The target is an ABM domain-containing protein from an Oscillospiraceae bacterium.

Target sequence: MYNIYVVFKCFEGKREAFIERVKKEGIVDAVRSEDGCYMYDYYFSEKDPNELLLIEKWETKRHQEIHIAQPHMAKLREFKNDYIESTALGEFEIK

Starting nanobody, numbered sequentially along the chain: QVQLVESGGGLVQAGGSLRLSCAASGSSFGRLNMGWYRQAPGKQRDFLAVITTNGLGGYADSVKGRFTISRDNAKNTAYLQMNSLKVEDTAVYYCAAEKFGYGAYNYWGQGTQVTVSS

Predicted complex (target, then binder):
């Protein structure tokens, strides 16, 4: 299992609009339909109203690499900067 | 741990072509996804293309079919071939390197100017 977390820092007031746009463009459904996608879920920060977390779980690192190049990910990149000020991410394991 | 330097920008007539290069210094190039962005004055940086470590390319709709991203891991270089250029392609073009493909770029080039005249 290849797991990553992604922390998005949104521009003020843009967090909910970002999620609505990602859903409206069909990106969530498209990612969840990809081969080897076990999890693709967004979570709002309790502490910071402009922060959200994305958790992804892929069967292999290769599946996540193929995901990066998908057309729906290119679509996300086209509008992401209207909502997202910065992005941080890393790998993790569940023990 | 990676420095990126763009080259190949310049003045070109509409309908013309340019090839941008992004030379990387450092030992990590083969483990990074490479991307190209552009920024026109007063606008945010726009995504153009990404290429994975194994050569899978993804493109913004606005450039699909006209621009091609490629990489040569032996030369630590990424490329953007730009064909059928339009005046609206005028911008500063940036290469970037990232690990996970979500625009969390740890490394950015200084940018190269592309000017398309009519």
């Amino acid at each position: 299992m290849y797991n990553i977390y992604v922390v998005f820092k949104c521009f003020e007031g843009k967090r909910e609009a970002f999620i609505e746009r990602v859903k409206k463009e069909g990106i969530v459904d498209a990612v969840r339909s990809e081969d080897g996608c076990y999890m693709y879920d967004y979570y709002f920060s309790e502490k910071d109203p402009n922060e959200l977390l994305l958790i992804e779980k892929w069967e292999t690192k290769r599946h996540q690499e193929i995901h990066i190049a998908q057309p729906h990910m290119a679509k996300l990149r086209e509008f992401k900067n209207d909502y997202i000020e910065s992005t941080a991410l890393g790998e993790f394991e569940i023990k | 741990q990676v420095q990126l330097v763009e080259s190949g920008g310049g003045l070109v007539q509409a309908g013309g072509s340019l090839r941008l290069s992004c030379a990387a210094s450092g030992s990590s190039f083969g483990r990074l996804n490479m991307g190209w962005y552009r920024q026109a004055p007063g606008k945010q940086r726009d995504f153009l293309a990404v290429i994975t470590t194994n050569g899978l390319g993804g493109y913004a709709d606005s450039v699909k079919g006209r621009f091609t991203i490629s990489r040569d891991n032996a030369k630590n270089t990424a490329y953007l071939q730009m064909n059928s250029l339009k005046v609206e392609d005028t911008a500063v073009y940036y290469c970037a390197a990232e690990k996970f493909g979500y625009g969390a770029y740890n490394y950015w080039g200084q940018g190269t100017q592309v000017t398309v005249s009519s």

Every structure and effect described here comes from computer prediction, and none is measured.

## Mutant 1

What does p.Tyr59Val do in the nanobody's CDR2?

Prediction: Binding is weaker. Tyr59 only grazes target Ala74, yet the valine mutant cannot be placed reliably on the target. So faint a contact does not explain the loss.

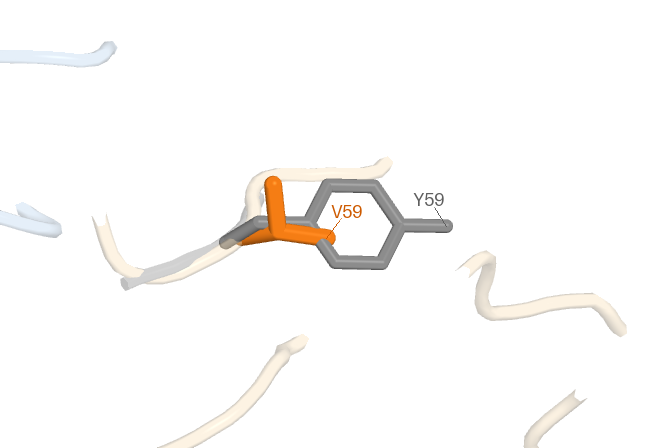
The p.Tyr59Val site, with the old side chain gray and the new one orange; target residues, blue elsewhere, are too distant to appear. These views use one predicted model apiece and draw its polar contacts as dashes; some don't hold up in repeat predictions, and the text doesn't count them.

## Mutant 2

Does reversing a CDR3 charge with p.Lys99Glu matter?

Prediction: Binding is essentially unchanged. Neither lysine nor glutamate holds a lasting contact with the target, which probably explains the tolerance. The parent stays.

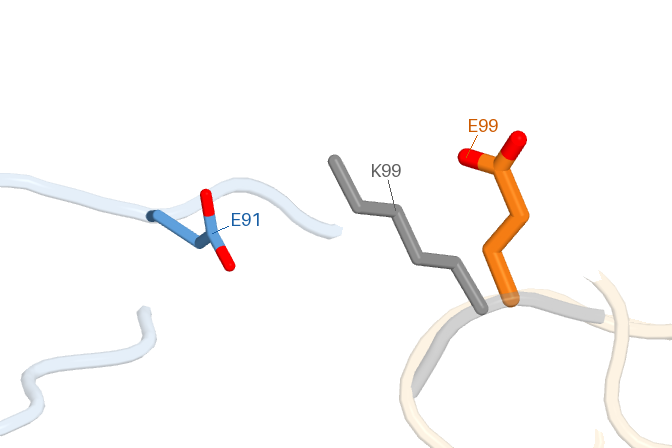
The p.Lys99Glu site with target Glu91.

## Mutant 3

How does p.Val50Trp fare in CDR2?

Prediction: It weakens binding. Val50 rests against target Ile68, whereas tryptophan leaves the binding arrangement uncertain. The large indole ring may not fit where valine does.

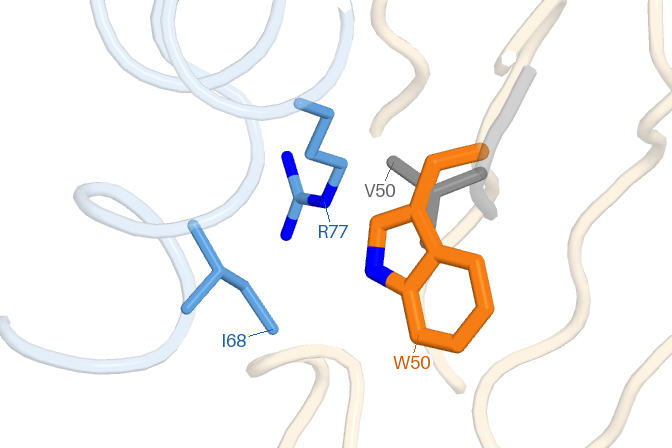
The p.Val50Trp site with target Ile68 and Arg77.

## Mutant 4

What follows from p.Phe100Met in CDR3?

Prediction: Binding is stronger, and this mutant becomes the parent. Methionine keeps the backbone hydrogen bond to target Gln64 and the packing against Leu89 and Glu91, while trading Ile4 for Gly90. A flexible chain may follow this strand better than a rigid ring. Target Arg77 also loses a hydrogen bond to the backbone of binder Gly101 and gains a salt bridge with binder Glu98.

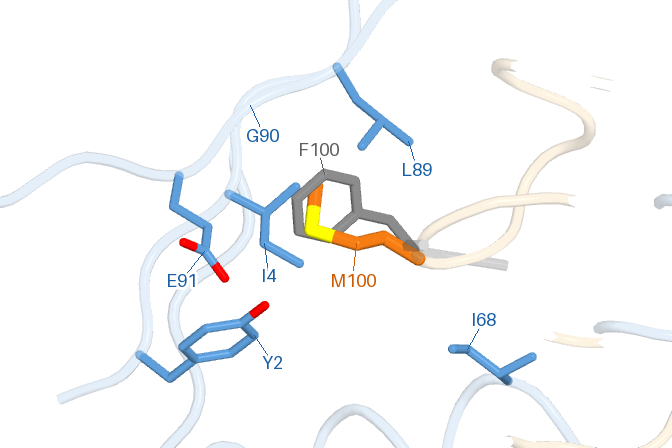
The p.Phe100Met site with target Tyr2, Ile4, Ile68 and Leu89 to Glu91.

## Mutant 5

What happens with p.Tyr105Ser in CDR3?

Prediction: Weaker binding results. Tyrosine only brushes target Leu89, and serine only brushes Thr87. However, binder Tyr102 loses its packing against target Val6, Met73 and Leu76, suggesting that the ring at 105 helps position the loop.

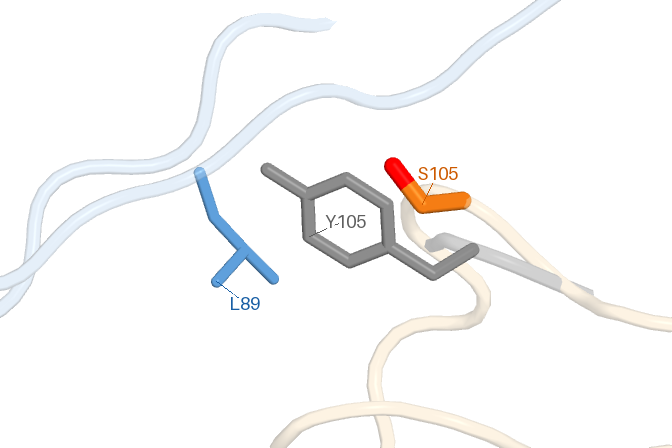
The p.Tyr105Ser site with target Leu89.

## Mutant 6

What is the effect of p.Tyr102Leu in CDR3?

Prediction: Binding stays about level, so the parent is kept. Leucine gives up tyrosine's hydrogen bonds to target Glu56 and His67, along with several packing contacts. It retains Met73, Leu76 and the backbone hydrogen bond to Lys80, and adds packing against Arg77. Hydrophobic filling seems to matter more here than the hydroxyl.

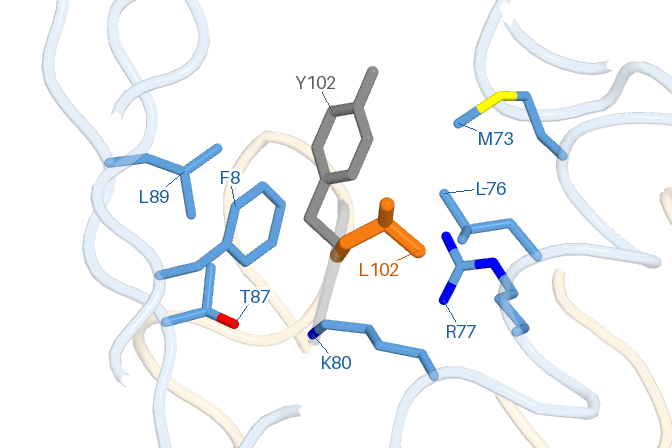
The p.Tyr102Leu site with nearby target residues, including Met73, Leu76, Arg77 and Lys80.

## Mutant 7

How does the complex respond to p.Glu98Phe in CDR3?

Prediction: Binding is much weaker. Glu98 forms a salt bridge with target Arg77, while uncharged phenylalanine finds no stable partner. Binder Val50 also loses Arg77, and binder Ala60 and Asp61 lose contacts with target Glu78. The charge pair may steady this whole region.

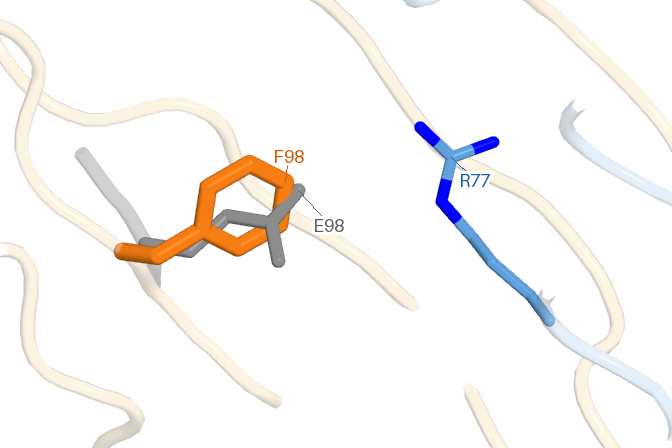
The p.Glu98Phe site with target Arg77.

## Mutant 8

What does p.Asn54Ser change in CDR2?

Prediction: It strengthens binding and is carried forward. Like asparagine, serine hydrogen-bonds to target Glu65 through both backbone and side chain. It packs less against Glu65 but adds a hydrogen bond to target Arg62, so its small hydroxyl may suit this charged pair.

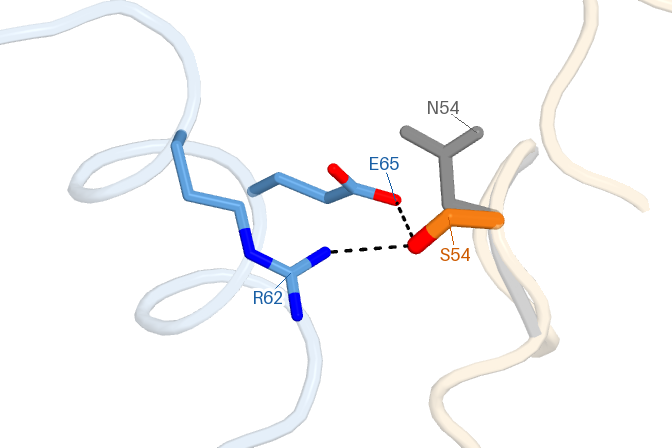
The p.Asn54Ser site with target Arg62 and Glu65.

## Mutant 9

What comes of p.Leu56Lys in CDR2?

Prediction: Binding becomes far weaker. Leucine lies against target Glu65 and Ile66, whereas lysine contacts Ala69 and forms no salt bridge. Binder Thr52 and Ser54 each lose a hydrogen bond to Glu65. Leucine's nonpolar packing probably holds the loop against this helix.

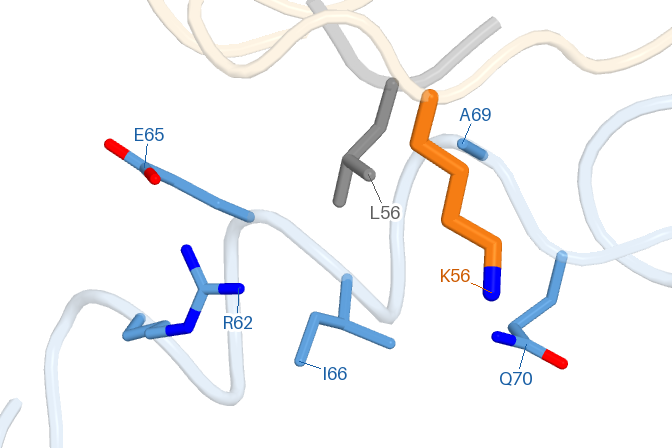
The p.Leu56Lys site with target Arg62, Glu65, Ile66, Ala69 and Gln70.

## Mutant 10

Where does p.Thr52Asp in CDR2 lead?

Prediction: It leads to much weaker binding. Aspartate still packs against target Ile68 and gains a salt bridge with Arg62, but threonine's hydrogen bond to Glu65 disappears, as do those from binder Ser54. Repulsion between the new carboxylate and Glu65 plausibly outweighs the salt bridge.

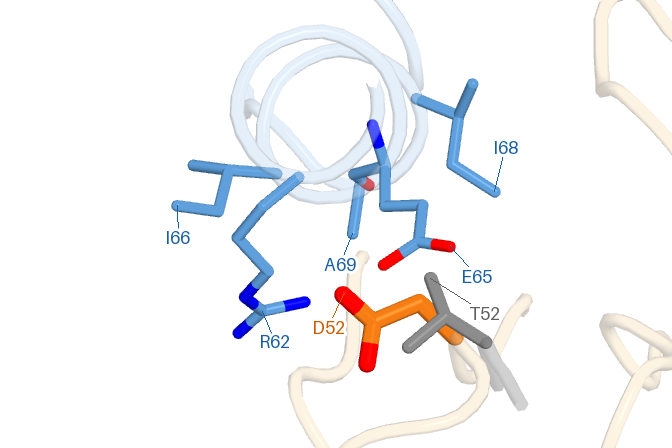
The p.Thr52Asp site with target Arg62, Glu65, Ile66, Ile68 and Ala69.

## Mutant 11

How does p.Thr52Tyr compare with the parent?

Prediction: The two bind about equally, and threonine stays. Tyrosine hydrogen-bonds to target Arg77 and the Ile68 backbone, and packs against Ile68 and Ala69. These contacts seem to offset the hydrogen bonds lost from binder positions 52 and 54 to target Glu65 and Arg62.

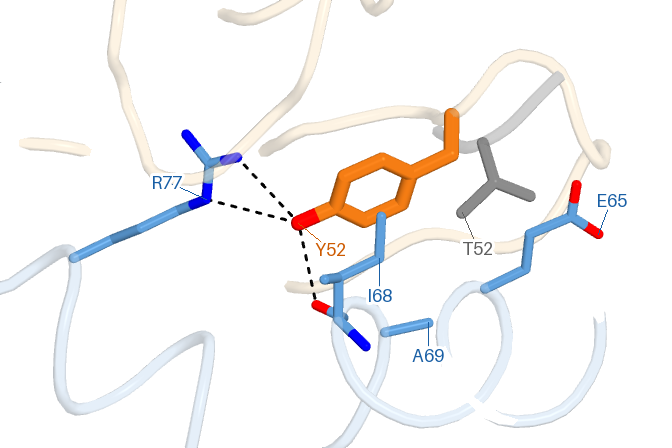
The p.Thr52Tyr site with target Glu65, Ile68, Ala69 and Arg77.

## Mutant 12

What does adding a methyl group through p.Gly101Ala do in CDR3?

Prediction: Binding hardly shifts, so glycine remains. Alanine turns a glancing contact with target Ile68 into proper packing, but binder Met100 loses its backbone hydrogen bond to target Gln64. The gain and loss may cancel.

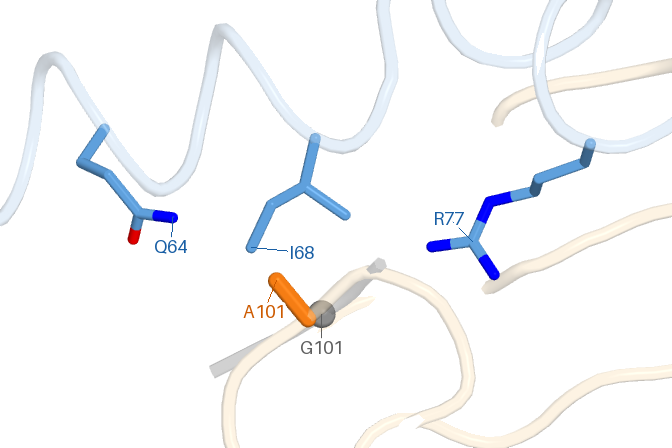
The p.Gly101Ala site with target Gln64, Ile68 and Arg77.

## Mutant 13

What is the result of p.Glu98Arg in CDR3?

Prediction: Binding is far weaker. A positive charge replaces the salt-bridge partner of target Arg77, and no dependable binding arrangement emerges. Together with the phenylalanine mutant, this suggests that the site needs a negative charge.

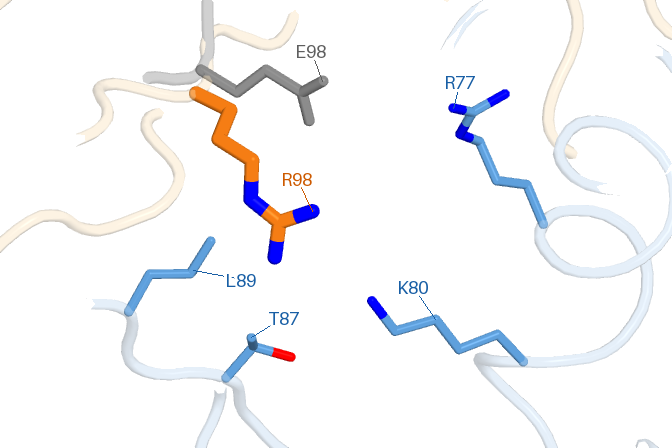
The p.Glu98Arg site with target Arg77, Lys80, Thr87 and Leu89.

## Mutant 14

How does p.Ala104Leu affect CDR3?

Prediction: The mutant binds more weakly. Leucine touches the same target residues as alanine, Thr87 and Leu89. Meanwhile binder Met100 loses target Glu91, and binder Tyr102 loses its backbone hydrogen bond to target Lys80. The extra bulk may push the loop out of position.

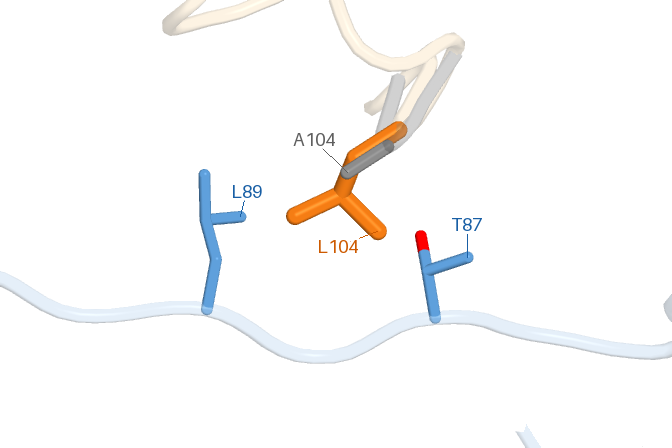
The p.Ala104Leu site with target Thr87 and Leu89.

## Mutant 15

What does p.Thr52Asn bring to CDR2?

Prediction: It brings stronger binding and becomes the parent. Asparagine keeps the packing against target Ile68 and hydrogen-bonds to the backbone of Glu65. Binder Ser54 loses its bonds to Glu65, but binder Asn33, Leu56 and Tyr102 gain packing against target Ile68, Ala69 and Leu54, respectively. Unlike similarly sized aspartate, the neutral amide can donate a hydrogen bond without repelling Glu65, which may explain their different outcomes.

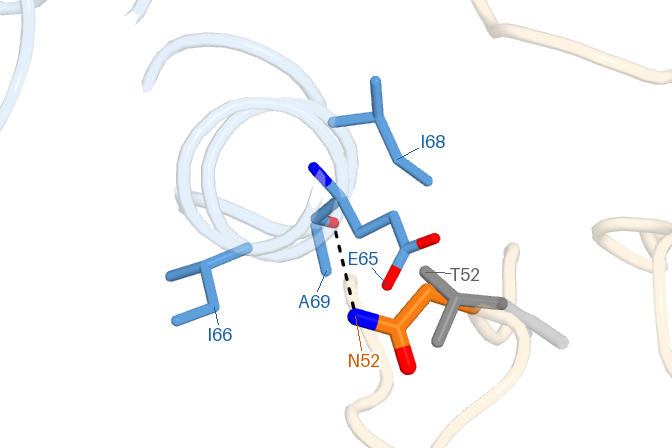
The p.Thr52Asn site with target Glu65, Ile66, Ile68 and Ala69.

## Mutant 16

What happens with p.Met100Tyr in CDR3?

Prediction: Binding weakens, so methionine stays. Tyrosine preserves the backbone hydrogen bond to target Gln64 and the packing along Leu89 to Glu91, and adds a hydrogen bond to Glu91. The contacts do not explain the decline, though both aromatic residues tried here fare worse than methionine.

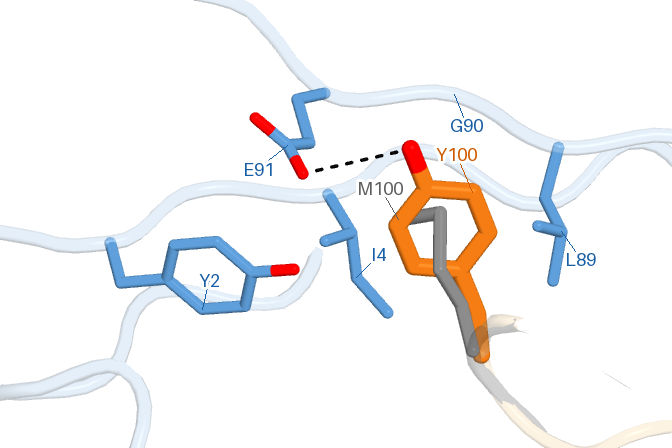
The p.Met100Tyr site with target Tyr2, Ile4 and Leu89 to Glu91.

## What the predictions favor

The best design combines p.Phe100Met, p.Asn54Ser and p.Thr52Asn. Its interface is modelled with confidence, and its predicted binding is much stronger than the starting nanobody's.

Final sequence: QVQLVESGGGLVQAGGSLRLSCAASGSSFGRLNMGWYRQAPGKQRDFLAVINTSGLGGYADSVKGRFTISRDNAKNTAYLQMNSLKVEDTAVYYCAAEKMGYGAYNYWGQGTQVTVSS

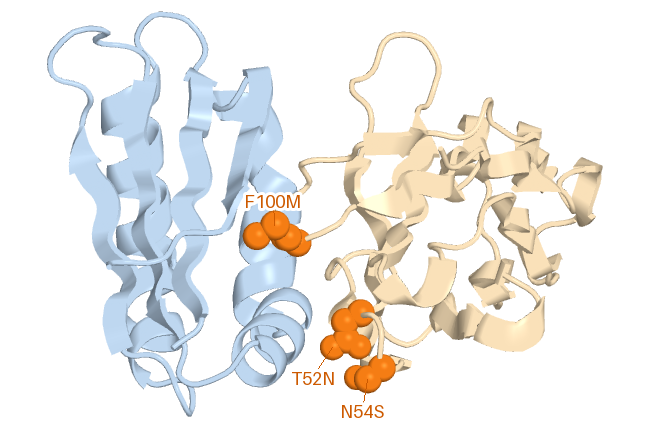
The final complex, with the target pale blue, the binder pale orange and the mutated side chains as orange spheres.

In CDR3, the predictions favor an acidic residue at 98 facing target Arg77, flexible methionine at 100 along target Leu89 to Glu91, and tyrosine or leucine at 102 against target Met73 and Leu76. They also favor a small residue at 104 and tyrosine at 105, while position 99 accepts either charge.

In CDR2, they favor compact valine at 50, a neutral hydrogen-bond donor at 52 near target Glu65 and Ile68, and nonpolar leucine at 56 against target Ile66. Tyr59 is worth keeping, and serine is preferred at 54, although that gain predates Asn52 and its contacts do not persist. Framework Phe47, Ala60 and Asp61, left untested, meet the target helix around Arg77 and Glu78.

The changes to avoid are removing the acid at 98, placing an acid at 52 or lysine at 56, adding bulk at 50 or 104, and putting an aromatic ring at 100.